# Binder substitutions around a tyrosine on a CdiA-CT RNase A domain protein

A tyrosine on one of the target's helices marks this binding site, its aromatic ring set among charged and polar neighbours. The target is a bacterial CdiA-CT RNase A domain-containing protein from Cyanophyceae, and the design is an 89-residue minibinder. All structures and binding outcomes here are computed predictions, and none comes from an assay.

Target sequence: MLTHWKQSLAKSAGLLAVLTLVQSLYFTQSASAQCVPSNFSSNWLQRQEYLGGHTIDRHVGKSDQQLVDRLINAPRISAASTYSDLGTAATNIQAALRANRNRLNSWVLDAARGEKRAVNYRAREVVGRVASRPASMSNISNSRKLRAVMKKTAKGDCLLLTSYPAR

Starting binder sequence: NNEDNKESDKREKEIFKELAEAYEFVLERIERHIKAGELSPEERRELLENALSAVKNFYEDVKSSGLDVPDILKRLREIMERAEKLLKE

Co-folded model of the target and the binder:
């Protein structure tokens, strides 16, 4: 009963607050619902790693021997690959996401939370190296192609779950 | 040849330095969110465990490289110690 009077007053003030909150949520919801951000910060890739991504850990700055070792230790994967360095990864992943912006931003609106979506991209430069089976230093080649895997987060936006040079 | 090896070593040291800085950034953001009370106990544990695992893997990669980078190894040990301390809290 104590809250009944407050609920009545809140209904009148709440209608005005709901209208302003809806307008604020609509504008902020539209920005926060984007899978591909309008602008990328200089530490964007590191932020993806902070949020649970694996790109840096698995796919940046690996030696050829590390790629071969990964193929040996993980018999179910068909390839192991790495971006040459952090800057190359960040630049080309962002280009891939921009090239797929409309697809990803539409996808995220209807995706289930935790759902994943992969996109492919051919860069204008060699982005890294790909080791293929049989696992050997002689089966490693440069690539301009990459794949990025986005995941819809609990908050409704996207996380770069992983990205790597591809064949 | 020795010139190609020196260029390769210099580039690899630069890559390691950039990666160590990236992992330091990751831990610093986790620490900031913990200090601000913005993470549930489960969220902070998951983020710290993921960061610690990644830094441990990278530390072993740096050690196995054979490169003389004791400053980078020290930086990585400090990152791991900070993460481990926070996991105990």
């Amino acid at each position: 009963m104590l809250t009944h009077w407050k609920q009545s007053l809140a209904k009148s003030a709440g209608l005005l607050a709901v209208l302003t909150l809806v307008q604020s949520l609509y504008f902020t919801q539209s920005a926060s619902a984007q899978c591909v951000p309008s602008n990328f910060s200089s530490n964007w890739l590191q932020r993806q790693e902070y949020l649970g991504g694996h790109t840096i850990d698995r796919h940046v700055g690996k030696s050829d021997q590390q790629l071969v070792d990964r193929l040996i230790n993980a018999p179910r994967i068909s390839a192991a690959s790495t971006y040459s360095d952090l800057g190359t990864a960040a630049t080309n992943i962002q280009a891939a996401l921009r090239a797929n912006r409309n697809r990803l931003n539409s996808w995220v609106l209807d995706a289930a939370r935790g759902e994943k979506r992969a996109v492919n991209y051919r860069a204008r430069e060699v982005v890294g190296r790909v080791a293929s089976r049989p696992a050997s230093m002689s089966n490693i080649s440069n690539s301009r192609k990459l794949r990025a895997v986005m995941k819809k987060t609990a908050k409704g936006d996207c996380l770069l779950l992983t990205s790597y040079p591809a064949r | 040849n020795n010139e190609d090896n020196k260029e390769s070593d210099k580039r690899e040291k630069e890559i390691f330095k950039e990666l160590a800085e990236a992992y330091e950034f990751v831990l610093e953001r986790i620490e900031r969110h913990i200090k601000a009370g913005e993470l549930s106990p489960e969220e902070r544990r998951e983020l710290l465990e993921n960061a610690l695992s990644a830094v441990k893997n990278f530390y072993e990669d740096v050690k196995s490289s054979g490169l003389d980078v004791p400053d980078i190894l020290k930086r990585l040990r400090e990152i791991m110690e900070r993460a481990e301390k926070l996991l105990k809290e």

At the start, target Y50 touches V26, R29, I30 and H33 on the binder's first helix and L47 on its second. Each variant makes one substitution in the best design so far and is compared with it. Only improvements are carried forward.

## 1. R29E

Does R29E improve predicted binding to the target?

Result: No, a predicted regression. Binder R29 rests against target Y50, close to the like charge of target R47. Reversing the charge looks sensible, but the variant has no reliable bound model, so contacts cannot explain the loss.

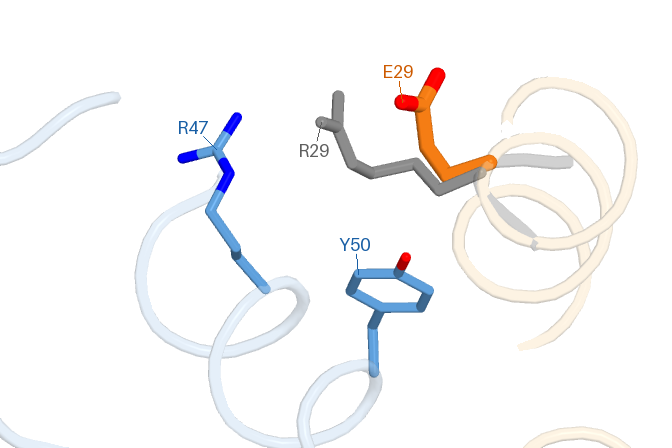
R29E overlaid on the earlier pose, with the old side chain gray, the new one orange, and target R47 and Y50 blue. In every panel, a dashed line is a polar contact in that particular model; the text counts only contacts that most of the models share.

## 2. L47I

Is the binder predicted to be worse after L47I?

Result: Yes, it is expected to bind worse. Binder L47 lies against target Y50. Isoleucine branches closer to the backbone and may fit the ring less well, though the variant's placement is uncertain.

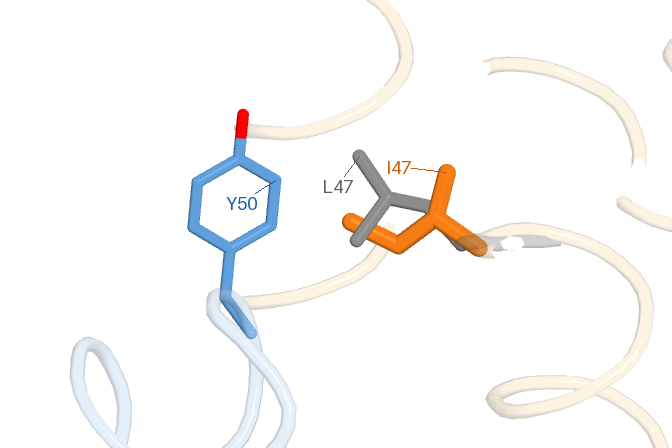
L47I overlaid on the earlier pose, beside target Y50.

## 3. H33V

What is the expected effect of H33V on binding?

Result: It is expected to diminish binding. Binder H33 both touches target Y50 and hydrogen-bonds to it. No dependable complex emerges with valine, whose short, nonpolar side chain cannot make that bond.

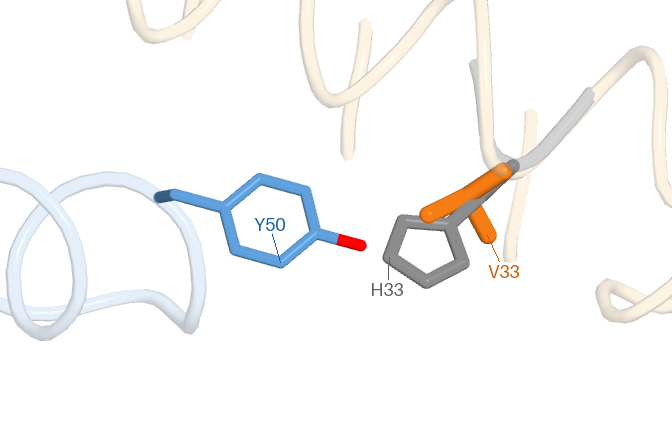
H33V overlaid on the earlier pose, beside target Y50.

## 4. D61S

What does D61S do to predicted target engagement?

Result: Stronger engagement is predicted, and S61 is carried forward. On the binder's second helix, D61 forms a salt bridge with target K62 and a hydrogen bond to target Q66. Serine keeps only the hydrogen bond. A small, neutral polar group apparently suffices, but the contacts do not show why it does better.

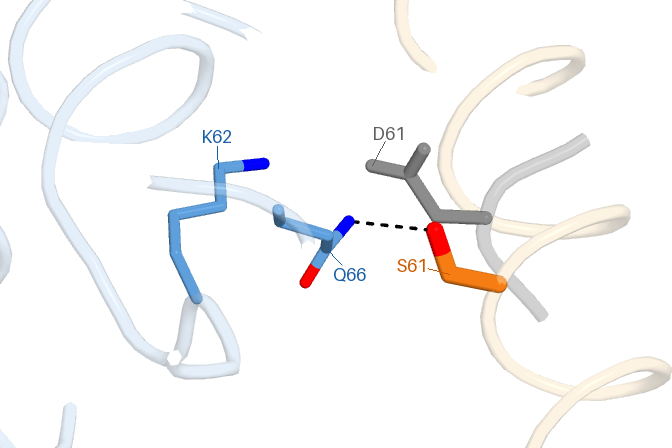
D61S with target K62 and Q66.

## 5. H33Q

Is H33Q deleterious to modelled binding?

Result: Yes, it is predicted to be severely deleterious. Glutamine can form hydrogen bonds, yet the variant finds no convincing position on the target. Histidine's contact with target Y50 may depend on its compact ring as well as its polarity.

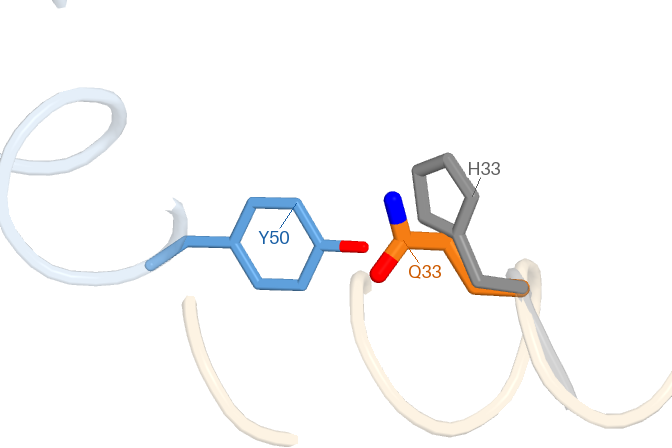
H33Q overlaid on the earlier pose, beside target Y50.

## 6. R29E

With binder S61 in place, does R29E improve predicted binding?

Result: No, a large predicted regression. Glutamate removes the like-charge pairing with target R47, but also replaces the arginine that leans on target Y50. Without a trustworthy model of the new complex, the cause stays open.

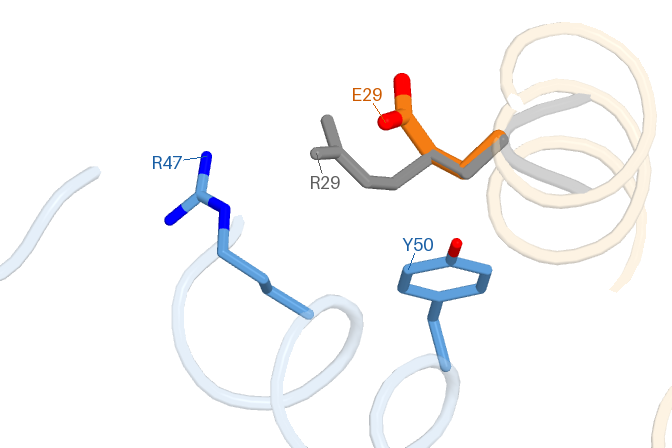
R29E overlaid on the earlier pose, near target R47 and Y50.

## 7. F25M

Is the binder predicted to be worse after F25M?

Result: Yes, it is expected to bind far worse. F25, on the binder's first helix, presses against target N43 and Q46. Flexible methionine may cover these amide side chains less well than a flat ring does, although its own contacts are uncertain.

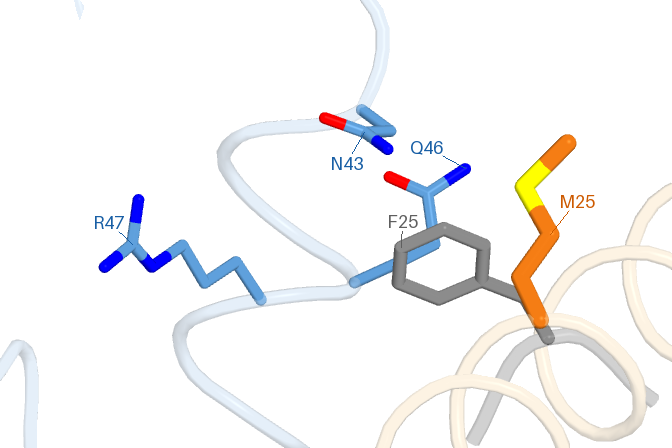
F25M with target N43, Q46 and R47.

## 8. L19E

What effect on binding is expected from L19E?

Result: It is expected to diminish binding greatly. L19, on the binder's first helix, makes a hydrophobic contact with V60 in a target loop. The variant cannot be placed reliably, plausibly because a carboxylate is costly to bury against valine.

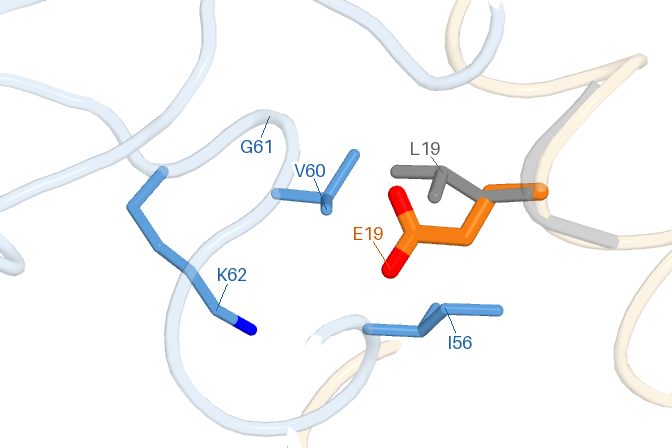
L19E overlaid on the earlier pose, near target I56, V60, G61 and K62.

## 9. Y23K

What is the predicted consequence of Y23K for target engagement?

Result: Much weaker engagement is predicted. Y23, on the binder's first helix, only grazes target I56 and D57, and the lysine variant has no well-defined bound arrangement. Such light contacts do not explain so large a loss.

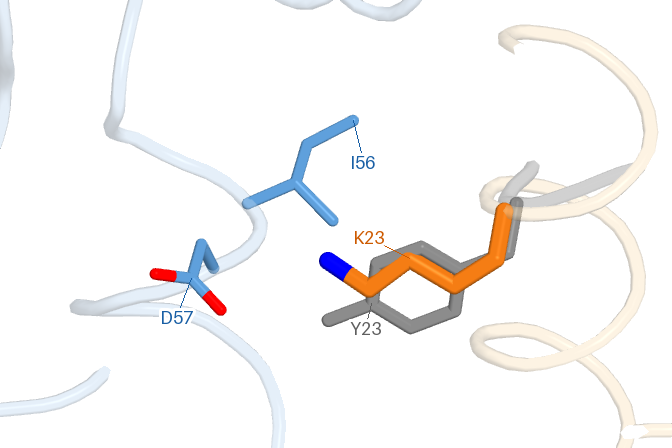
Y23K with target I56 and D57.

## 10. L47A

Is L47A deleterious to modelled binding?

Result: Yes, it is predicted to be highly deleterious. Alanine is probably too short to reach target Y50 as leucine does, though the modelled complex is unreliable. Together with L47I, this suggests that both reach and shape matter at binder position 47.

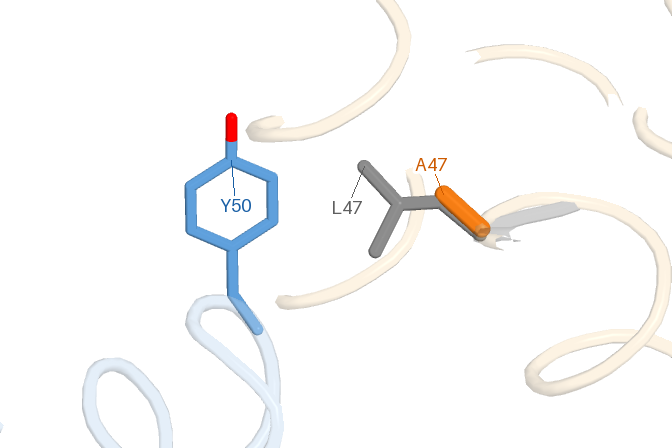
L47A overlaid on the earlier pose, beside target Y50.

## 11. F25I

Does F25I represent an improvement in predicted binding?

Result: No, a large predicted regression. Isoleucine, like methionine, keeps the position hydrophobic but leaves the binder's placement in doubt. Both variants suggest that target N43 and Q46 are better served by a broad aromatic face.

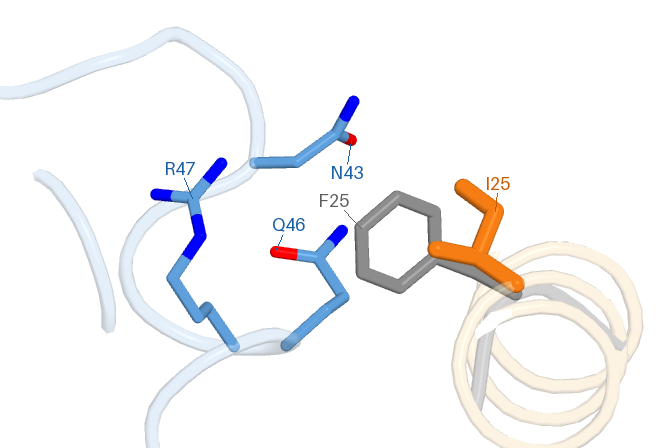
F25I overlaid on the earlier pose, near target N43, Q46 and R47.

## 12. R29K

Is the binder predicted to be worse after R29K?

Result: Yes, it is expected to bind far worse. Lysine keeps the positive charge but lacks arginine's flat guanidinium group. It may fit target Y50 less well while still repelling target R47, but there is no credible bound structure to confirm this.

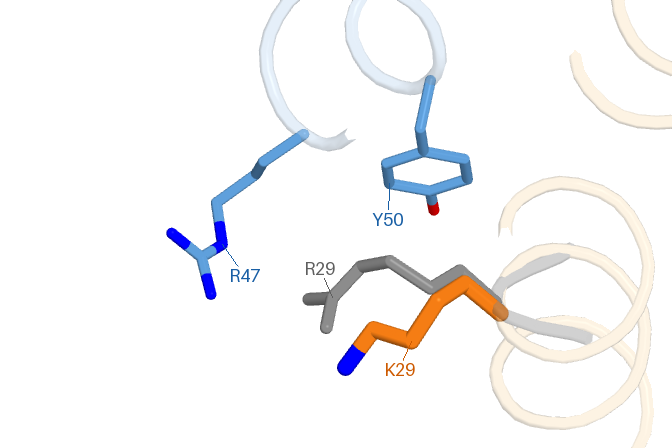
R29K overlaid on the earlier pose, near target R47 and Y50.

## 13. A54K

What is the expected effect of A54K on binding?

Result: It is expected to enhance binding greatly, and K54 is carried forward alongside S61. On the binder's second helix, A54 simply touches target D57. Lysine keeps that contact and adds a salt bridge with target E49 and a hydrogen bond to the backbone of target G53. Its length and positive tip appear well matched to this acidic patch.

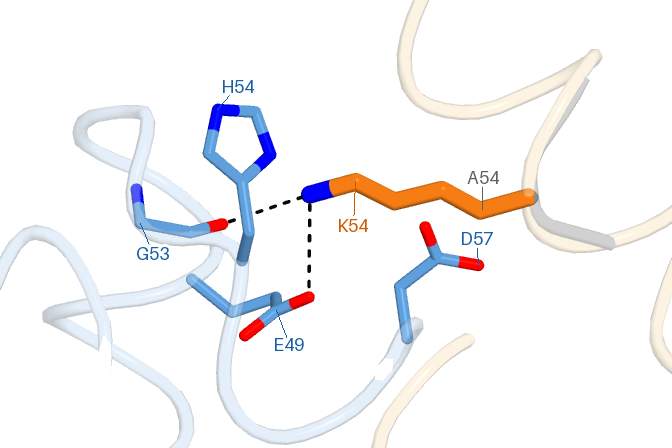
A54K, with the old binder overlaid on the new pose, near target E49, G53, H54 and D57.

## 14. E42H

What does E42H do to predicted target engagement?

Result: Essentially no change is predicted, so the binder keeps E42. Neither glutamate nor histidine makes a lasting target contact from this position on the second helix, which probably explains the indifference.

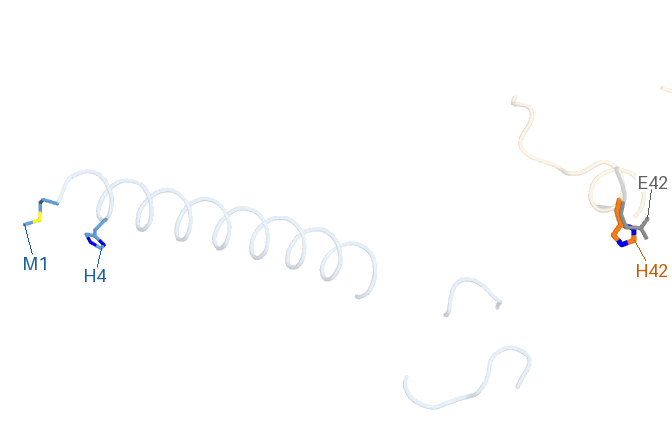
E42H with target M1 and H4.

## 15. H33W

Is H33W deleterious to modelled binding?

Result: Yes, it is predicted to be severely deleterious. Tryptophan still touches target Y50 and also reaches target L51, while binder K54 gains packing against target E49. However, the hydrogen bond to target Y50 disappears. The added contact seemingly cannot replace histidine's combination of shape and hydrogen bonding.

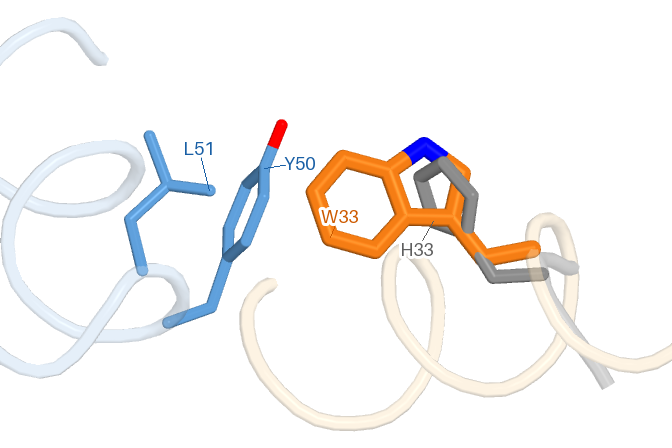
H33W with target Y50 and L51.

## 16. K54T

Does K54T improve predicted binding to the target?

Result: No, a large predicted regression. Threonine is short and uncharged, so it cannot form the salt bridge with target E49 and is unlikely to reach target G53. Its contacts are unresolved, but the loss supports the inference that this position needs length and positive charge.

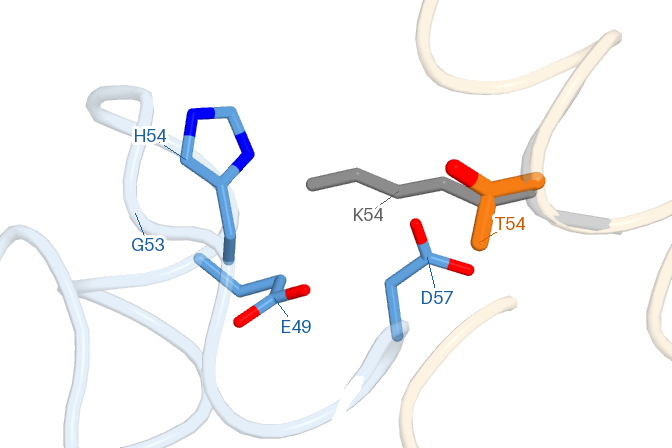
K54T with target E49, G53, H54 and D57.

## 17. R29E

With binder K54 and S61 in place, is binding predicted to be worse after R29E?

Result: No, the variant is expected to bind better, and E29 is kept. Glutamate retains the contact with target Y50 and removes the like charge near target R47, which now also touches binder F25. Relief of repulsion is a plausible reason for the gain. Since the same substitution loses in variants 1 and 6, binder K54 may anchor the complex enough for the charge reversal to help.

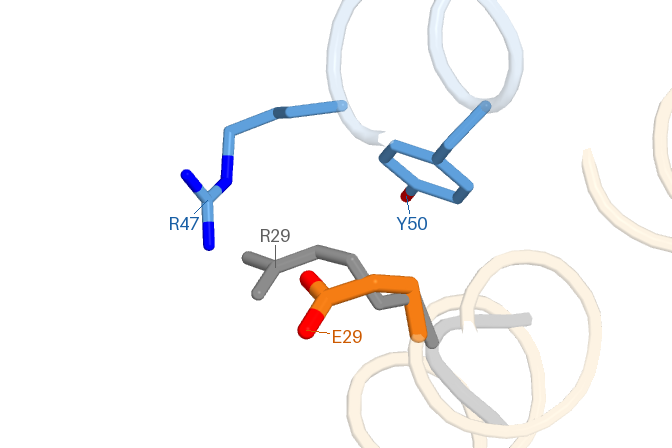
R29E with target R47 and Y50.

## The best design overall

The best design carries D61S, A54K and R29E. It is predicted to bind far better than the start, and its interface is modelled with confidence.

Final binder sequence: NNEDNKESDKREKEIFKELAEAYEFVLEEIERHIKAGELSPEERRELLENALSKVKNFYESVKSSGLDVPDILKRLREIMERAEKLLKE

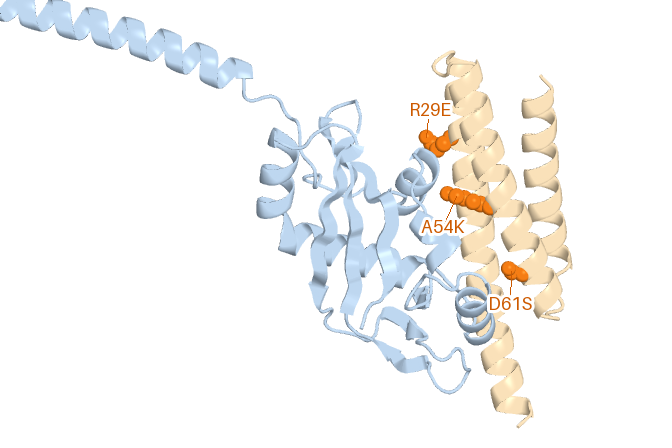
The whole final complex, with the target pale blue, the binder pale orange, and side chains that differ from the start as orange spheres.

## What this target wants from a binder

The predictions favor a close fit around target Y50, with histidine at binder position 33 for packing and a hydrogen bond, and leucine at 47. Binder V26 and I30 also touch this tyrosine, and binder R11 pairs with target D85, but these three are untested. Elsewhere on the binder, the models favor an aromatic ring at 25 against target N43, Q46 and R47, a hydrophobic side chain at 19 against target V60, and keeping tyrosine at 23.

Among the binder's polar positions, they favor a long, positive side chain at 54 to reach target E49 and G53, and a small hydrogen-bonding one at 61 for target Q66. Glutamate at binder position 29 is favored only once K54 is present, so a charge reversal is best judged in the context of the whole interface.

The predictions argue against shortening binder K54, placing lysine at 23 or 29, setting an acidic group against target V60, or reshaping binder F25, H33 and L47, even with seemingly conservative substitutions.